# An antibody Fv against a YCII-related domain

The starting design was an antibody Fv that sat with both chains against its target, a YCII-related domain-containing protein from Hyphomicrobiales. All structures and binding outcomes here were predicted by computer, and none was measured.

Target sequence: MITYFVVQSFTLGSRGAFIADDPVPATGAEHARRLAEKLAANKAGVIAFSRSGDQATGEFEDATVLFISGDLPTEVEEAIAA

Starting design: VH: QVQLQESGPGLVAPSQSLSITCTVSGFDLAYYRVNWVRQPPGKGLEWLGMILWFGSTSYNSALKSRLSISKDNSKSQVFLKMNSLHTDDTARYYCARVSKDIADYWGQGTTVTVSS VL: DIVLTQSPASLSASVGETVTITCRASGNVGDGLAWYQQKQGKSPQLLVYYIDKLADGVPSRFSGSGSGTQYSLKINSLQPDDFGSYYCQHGSFSTFTFGGGTKLEIK

This is the structural model for those sequences.
Amino acid sequence: MITYFVVQSFTLGSRGAFIADDPVPATGAEHARRLAEKLAANKAGVIAFSRSGDQATGEFEDATVLFISGDLPTEVEEAIAA
Amino acid sequence: QVQLQESGPGLVAPSQSLSITCTVSGFDLAYYRVNWVRQPPGKGLEWLGMILWFGSTSYNSALKSRLSISKDNSKSQVFLKMNSLHTDDTARYYCARVSKDIADYWGQGTTVTVSS
Amino acid sequence: DIVLTQSPASLSASVGETVTITCRASGNVGDGLAWYQQKQGKSPQLLVYYIDKLADGVPSRFSGSGSGTQYSLKINSLQPDDFGSYYCQHGSFSTFTFGGGTKLEIK
Repeated sequence: MITYFVVQSFTLGSRGAFIADDPVPATGAEHARRLAEKLAANKAGVIAFSRSGDQATGEFEDATVLFISGDLPTEVEEAIAA
Repeated sequence: QVQLQESGPGLVAPSQSLSITCTVSGFDLAYYRVNWVRQPPGKGLEWLGMILWFGSTSYNSALKSRLSISKDNSKSQVFLKMNSLHTDDTARYYCARVSKDIADYWGQGTTVTVSS
Repeated sequence: DIVLTQSPASLSASVGETVTITCRASGNVGDGLAWYQQKQGKSPQLLVYYIDKLADGVPSRFSGSGSGTQYSLKINSLQPDDFGSYYCQHGSFSTFTFGGGTKLEIK
């Protein structure tokens, strides 16, 4: 069992689409939350989350949302909740 | 430096299954999405599917029932499996890293021929 | 699902000419339209992303444009190295689709 902590941000394109930035890894929940708060000032949307799973089988549990700000694409919420 | 390399079986009989491995370096699979794309001889590119950095997958709807994508982050490997092969599945198969919703780095591809 | 229709399927042009390749989308792609170049026997390479932004190292004689459902890649002053195939692509967070491709032959 391993837990990943990730911050995903979205930049608003000139045509109004949410463009997924490259995700930023974090070392824990507090680090992920702080980084997401920092990014939120300049991004159209930000989500920090964790996900636990088995590296050997690739089986992962549902994501735990740590922080959300702004707007997120619907398919992002579905991919994380899956 | 970012690299991707596909390794596959070369020749496979119809009705059997295809397994291809994409080995990556220069980035961490735990934090990047990866595409699979194929190209039949003399034809265009066809998107097969994507694995998200946390393991969820999305597939080309026309091929979804025959495809399975998985990965092992600790080995830096992404796997493509396709069942019930036809001769029409003969193609060069690529893996490609996704960054900012575009495919910025591609493997060299591996050719798979489906023939009796 | 978004379908991308490229035209022409093939064309021939001389060095120094200007060519335009078009990509028509079945629905709104927003900013999510890119162009790739594939030289004979090689993997595709990114040329243009977000409709009109050049990838690093791509010469300024390449340009992308378009809006709504109609998009174009323009190549000014064709060079011998521009021979190959070109693909438009739409991408979202979890899905991709490609146009059928355009084969460019240099006379």

Residues are numbered sequentially along each chain, not by an antibody scheme. Heavy Trp53 and Phe54 lay against the target's strands, with Phe54 also reaching its C-terminal helix, while CDR-H3 hydrogen-bonded to target Ala20 and Asp22. Light Asp31 met the turn from target Gly13 to Ala17, and CDR-L3 rested on the helix at target Glu75 and Val76.

## The target's turn and adjoining strand

The first mutant combined light Asp31→Leu and Phe93→Pro. The aspartate had hydrogen-bonded to the turn's backbone, and the phenylalanine had touched target Ala20, Glu75 and Val76. The pair ranked far lower than the start and gave no reliable pose. Leucine cannot make side-chain hydrogen bonds and proline lacks the aromatic surface, so either could have been responsible.

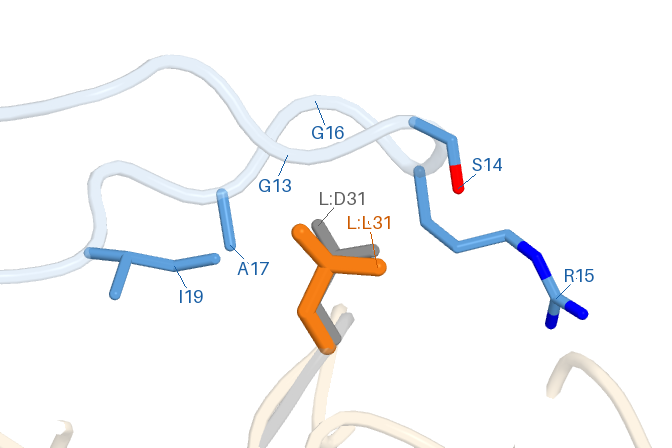
Light Asp31→Leu is overlaid on the earlier pose beside target Gly13 to Ala17, with the old side chain gray, the new one orange and the target blue. Each close-up shows one of several predicted models, with close polar atoms joined by dashes; only those that persist from model to model count as bonds in the text.

Heavy Asp101→Tyr replaced a CDR-H3 residue that hydrogen-bonded to the backbone of target Ala20. It was predicted to be strongly deleterious, and the start remained the running best. The complex could not be placed with confidence; perhaps the ring was hard to accommodate beside the strand.

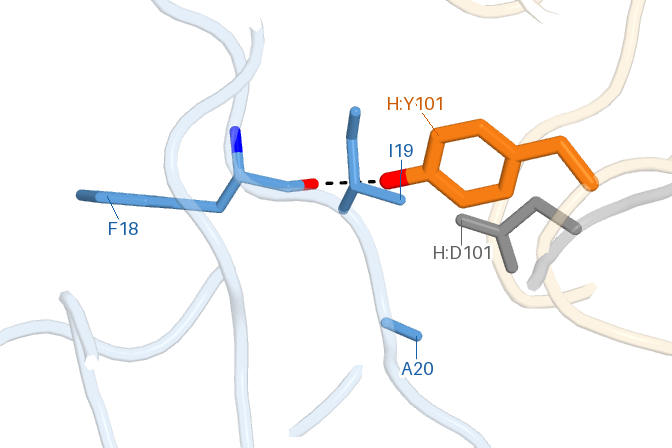
Heavy Asp101→Tyr is shown with target Phe18, Ile19 and Ala20.

Light Gly32→Leu added a side chain where there had been no consistent target contact. The modelled interaction got stronger, and this became the running best. The leucine packed against target Ala17 and light Asp31 gained a hydrogen bond to target Ser14, although heavy Ser56 lost its bond to target Arg51. The leucine probably filled spare room beside the turn.

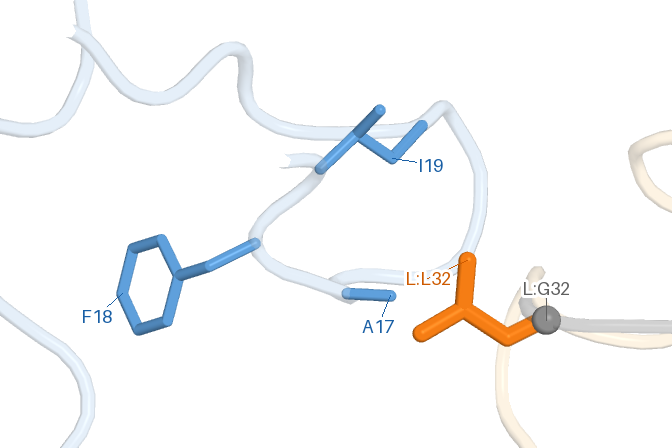
Light Gly32→Leu is shown with target Ala17, Phe18 and Ile19.

On that background, heavy Asp101→Tyr again replaced the partner of the target Ala20 backbone. The mutant ranked far below the running best. With no trustworthy pose, there were no contacts to explain the drop.

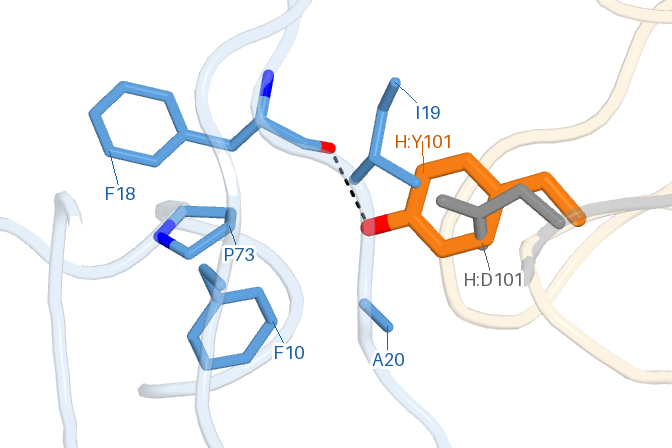
Heavy Asp101→Tyr appears among target Phe10, Phe18, Ile19, Ala20 and Pro73.

Light Tyr50→Ser and Phe93→Met removed two rings, the first lying on target Ile19 and the second on target Ala20, Glu75, Val76 and Ala79. The modelled interaction became much weaker. Ser50 made no lasting contact, Met93 touched target Phe10 and Val76, and heavy Lys100 left target Asp22. Lost aromatic packing at either site was a plausible cause.

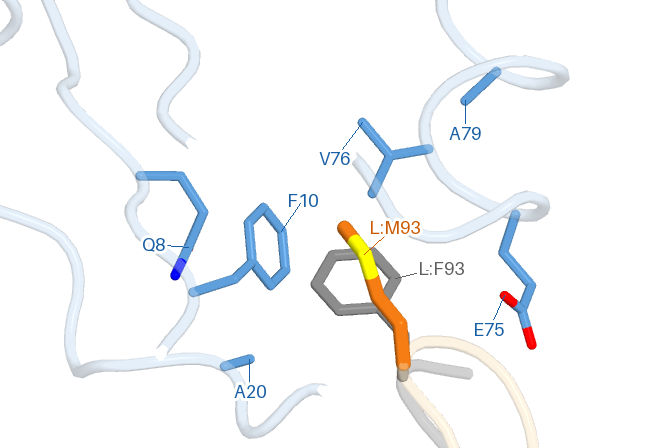
Light Phe93→Met is shown with target Phe10, Ala20, Glu75, Val76 and Ala79.

Light Asp31→Asn altered the residue that bonded to the backbone of target Ser14 through Ala17 and to the Ser14 side chain. This was predicted to be strongly deleterious, and no dependable pose emerged. Asparagine keeps the size but loses the charge and trades an acceptor for a donor, which suggested that the turn's backbone amides favored a carboxylate.

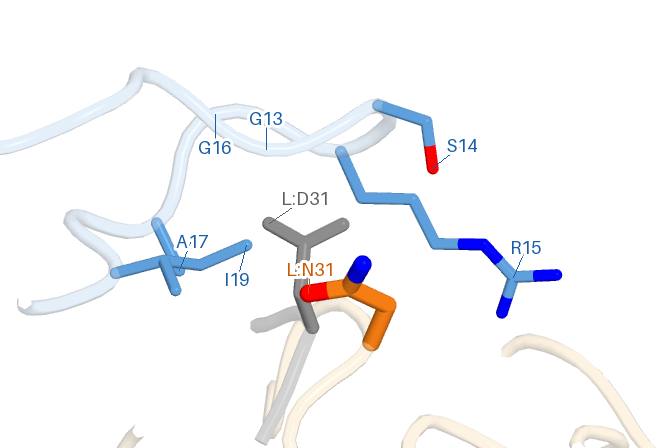
Light Asp31→Asn is shown beside target Gly13 to Ala17.

## CDR-H2 on the sheet, CDR-L1 and CDR-H3 near the turn

Heavy Phe54→Leu came with light Gly30→Lys. The phenylalanine had packed against target Phe49, Arg51, Ala79 and Ile80, whereas the glycine only grazed target Arg15. The mutant ranked higher, and both substitutions were carried forward. Heavy Leu54 kept target Phe49 and Arg51, including its backbone hydrogen bond to the arginine. Light Lys30 reached target Ala17, and heavy Tyr31 picked up target Pro23. The new packing may have outweighed the reduced helix contact, but neither substitution was tested alone.

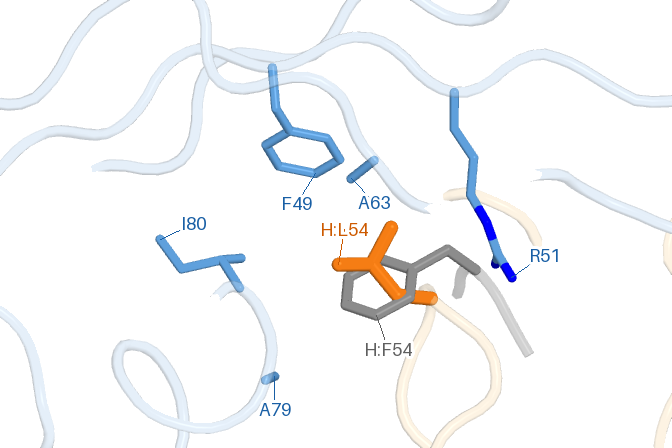
Heavy Phe54→Leu is shown with target Phe49, Arg51, Ala79 and Ile80.

Light Lys30→Trp and Ile51→Asn changed residues resting on target Ala17 and Arg15, respectively. Together they ranked far lower, without a reliable pose. The indole may have crowded the turn, or asparagine may have been a poor substitute for nonpolar packing against the arginine.

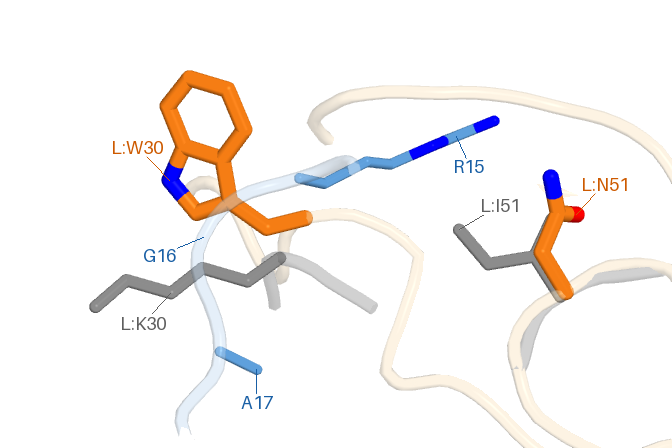
Light Lys30→Trp and Ile51→Asn are overlaid on the earlier pose near target Arg15, Gly16 and Ala17.

Heavy Asp101→Tyr was next made in the current running best, where the aspartate still bonded to the target Ala20 backbone. The modelled interaction got weaker. Tyrosine kept a bond to that backbone and packed against target Ile19 and Ala20, and other contacts formed nearby. However, heavy Ala30 lost target Tyr4, heavy Trp53 lost target Gln8, and heavy Leu54 lost its bond to target Arg51. Making room for the ring seemed to shift the heavy chain on the sheet.

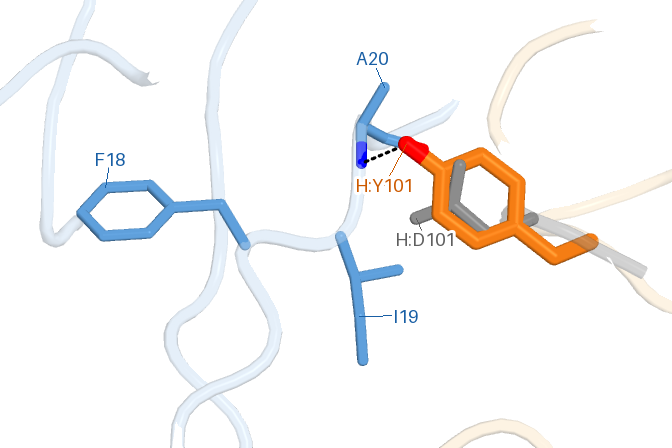
Heavy Asp101→Tyr is drawn beside target Phe18 to Ala20.

## CDR-L3 at the helix and the neighboring sheet

Light Asp31→Tyr and Ser94→Ile replaced the turn's hydrogen-bonding partner and a serine touching target Glu75. The combination was predicted to be strongly deleterious, and its pose was uncertain. Loss of the carboxylate would fit the other light Asp31 mutants, though the isoleucine's share was unknown.

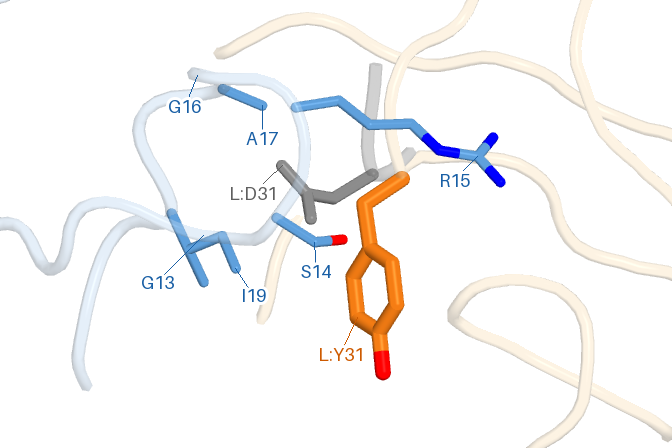
Light Asp31→Tyr is shown with target Gly13 to Ala17 and Ile19.

Heavy Trp53→Tyr was paired with light Asp52→Tyr. The tryptophan had been lying against target Gln8 and Phe49, while the aspartate had no regular partner. The pair was predicted to be beneficial and became the running best. Heavy Tyr53 hydrogen-bonded to target Gln8 and packed against Pro23 and Phe49, although heavy Tyr31 lost that proline. The backbone of light Phe93 also gained a bond to target Glu75. A ring with a polar tip plausibly suited this partly polar patch, but an indirect effect of light Tyr52, which made no steady contact, could not be excluded.

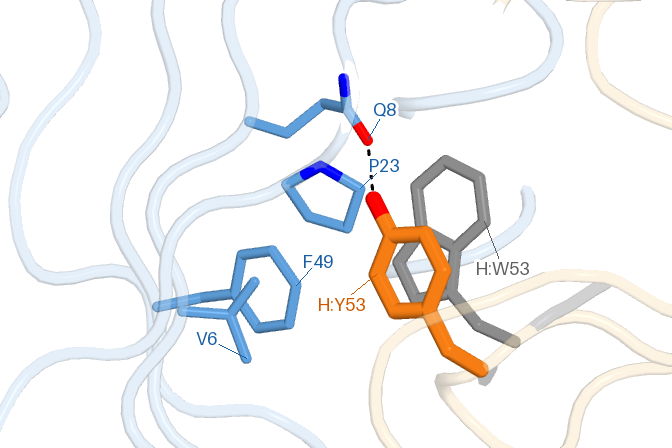
Heavy Trp53→Tyr is shown with target Val6, Gln8, Pro23 and Phe49.

Light Lys30→Glu and Ser92→Trp changed a contact with target Ala17 and a hydrogen bond to target Glu75. The mutant ranked far lower. Glu30 still touched the alanine, and Trp92 bonded to the target Phe18 backbone while packing against Phe18, Pro73, Glu75 and Val76. Light Phe93, however, lost both its bond and its packing with target Glu75. That disturbance, or the charge reversal, may have cost more than the indole added.

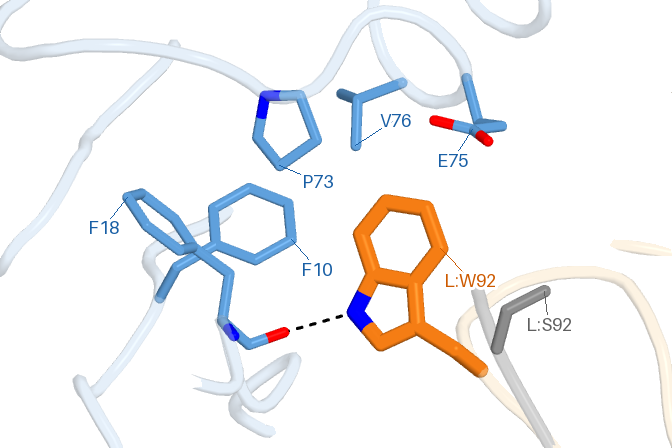
Light Ser92→Trp is shown with target Phe18, Pro73, Glu75 and Val76.

Heavy Leu54→Phe restored the original ring, alongside light Ser94→Thr. The leucine had been touching target Phe49, Arg51 and Ala79, and the serine only brushed target Glu75. The modelled interaction strengthened, and both substitutions were kept. Heavy Phe54 regained target Ile80 and light Thr94 packed against target Glu75, although light Ser92 and Phe93 lost their hydrogen bonds to that glutamate. Fuller packing on the helix was a likely reason, with the credit unresolved between the two sites.

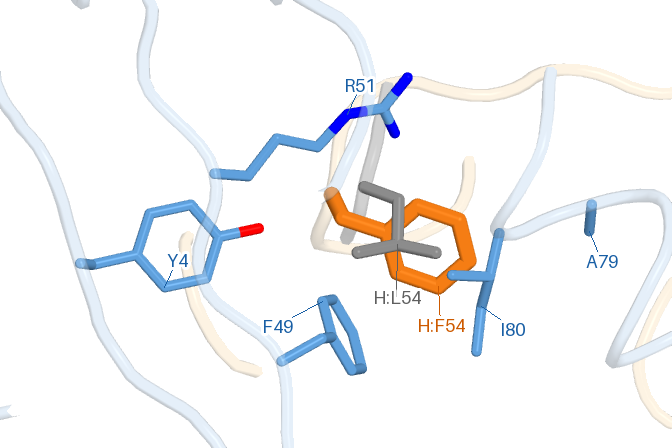
Heavy Leu54→Phe is shown with target Tyr4, Phe49, Arg51, Ala79 and Ile80.

## Contacts with the target's charged residues

Heavy Tyr32→Asn and light Thr94→Asp altered residues lying against target Asp22 and Glu75, respectively. The pair was predicted to be about neutral, and the running best stood. Heavy Asn32 made no consistent contact, light Asp94 still touched the glutamate, and some packing elsewhere disappeared. The contacts did not explain why these losses were tolerated.

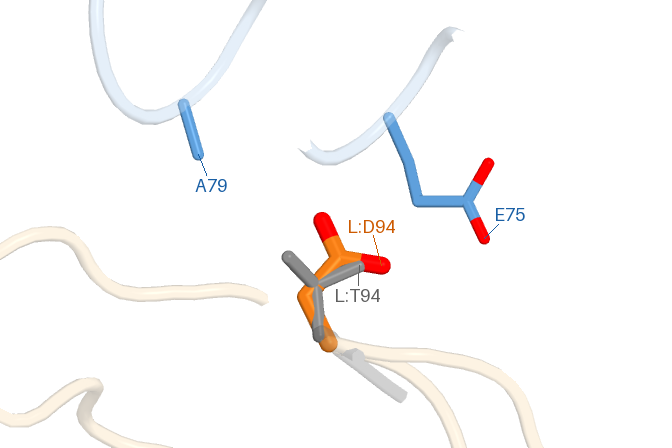
Light Thr94→Asp is shown with target Glu75 and Ala79.

Heavy Ser56→Leu came with light Tyr50→Leu. The serine had hydrogen-bonded to target Arg51 and the Ala79 backbone, and the tyrosine had covered target Ile19. The modelled interaction became far weaker. The leucines still touched target Ala79 and Ile19, but the serine's bonds were gone, and heavy Phe54 lost its bond to target Arg51 and its contact with Ala79. Losing the hydroxyl probably unsettled CDR-H2, though losing the light-chain ring may also have mattered.

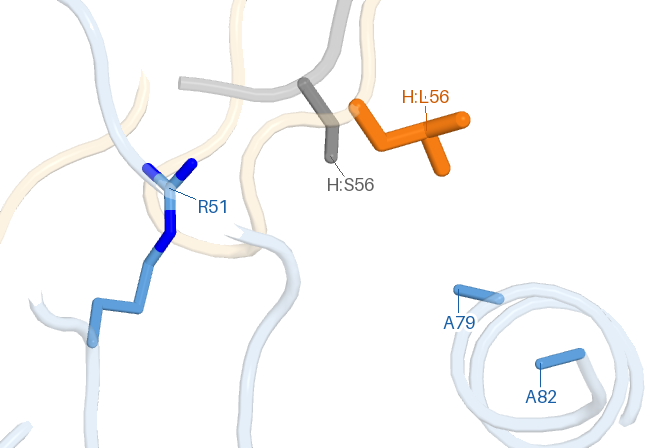
Heavy Ser56→Leu is shown with target Arg51, Ala79 and Ala82.

## The whole interface

The best design overall carried heavy Trp53→Tyr and light Gly30→Lys, Gly32→Leu, Asp52→Tyr and Ser94→Thr. It ranked far higher than the start, and its interface was predicted with confidence.

Final design: VH: QVQLQESGPGLVAPSQSLSITCTVSGFDLAYYRVNWVRQPPGKGLEWLGMILYFGSTSYNSALKSRLSISKDNSKSQVFLKMNSLHTDDTARYYCARVSKDIADYWGQGTTVTVSS VL: DIVLTQSPASLSASVGETVTITCRASGNVKDLLAWYQQKQGKSPQLLVYYIYKLADGVPSRFSGSGSGTQYSLKINSLQPDDFGSYYCQHGSFTTFTFGGGTKLEIK

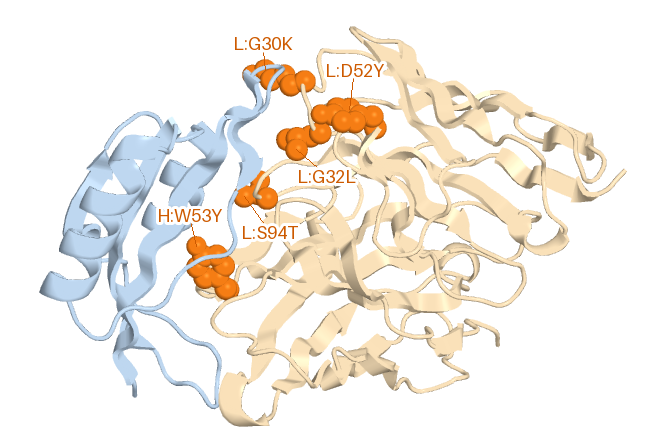
The final complex is shown with the target pale blue, the binder pale orange and side chains that differ from the start as orange spheres.

At the target's turn, the predictions favored a carboxylate at light 31 with a leucine beside it at light 32. Along the adjoining strand, they preferred a compact aspartate to tyrosine at heavy 101. These preferences had the clearest support, because each was tested by a single substitution.

Paired substitutions gave more tentative guidance. The predictions favored a hydrogen-bonding ring at heavy 53 for target Gln8, a hydrophobic residue at heavy 54 against target Phe49, and a small hydroxyl at heavy 56 near target Arg51. On the light chain they favored lysine at 30 and aromatic rings at 50 and 93, while 94 appeared more tolerant. They argued against removing the light Asp31 carboxylate, stripping those light-chain rings, or adding bulk that gained local contacts while disrupting established ones.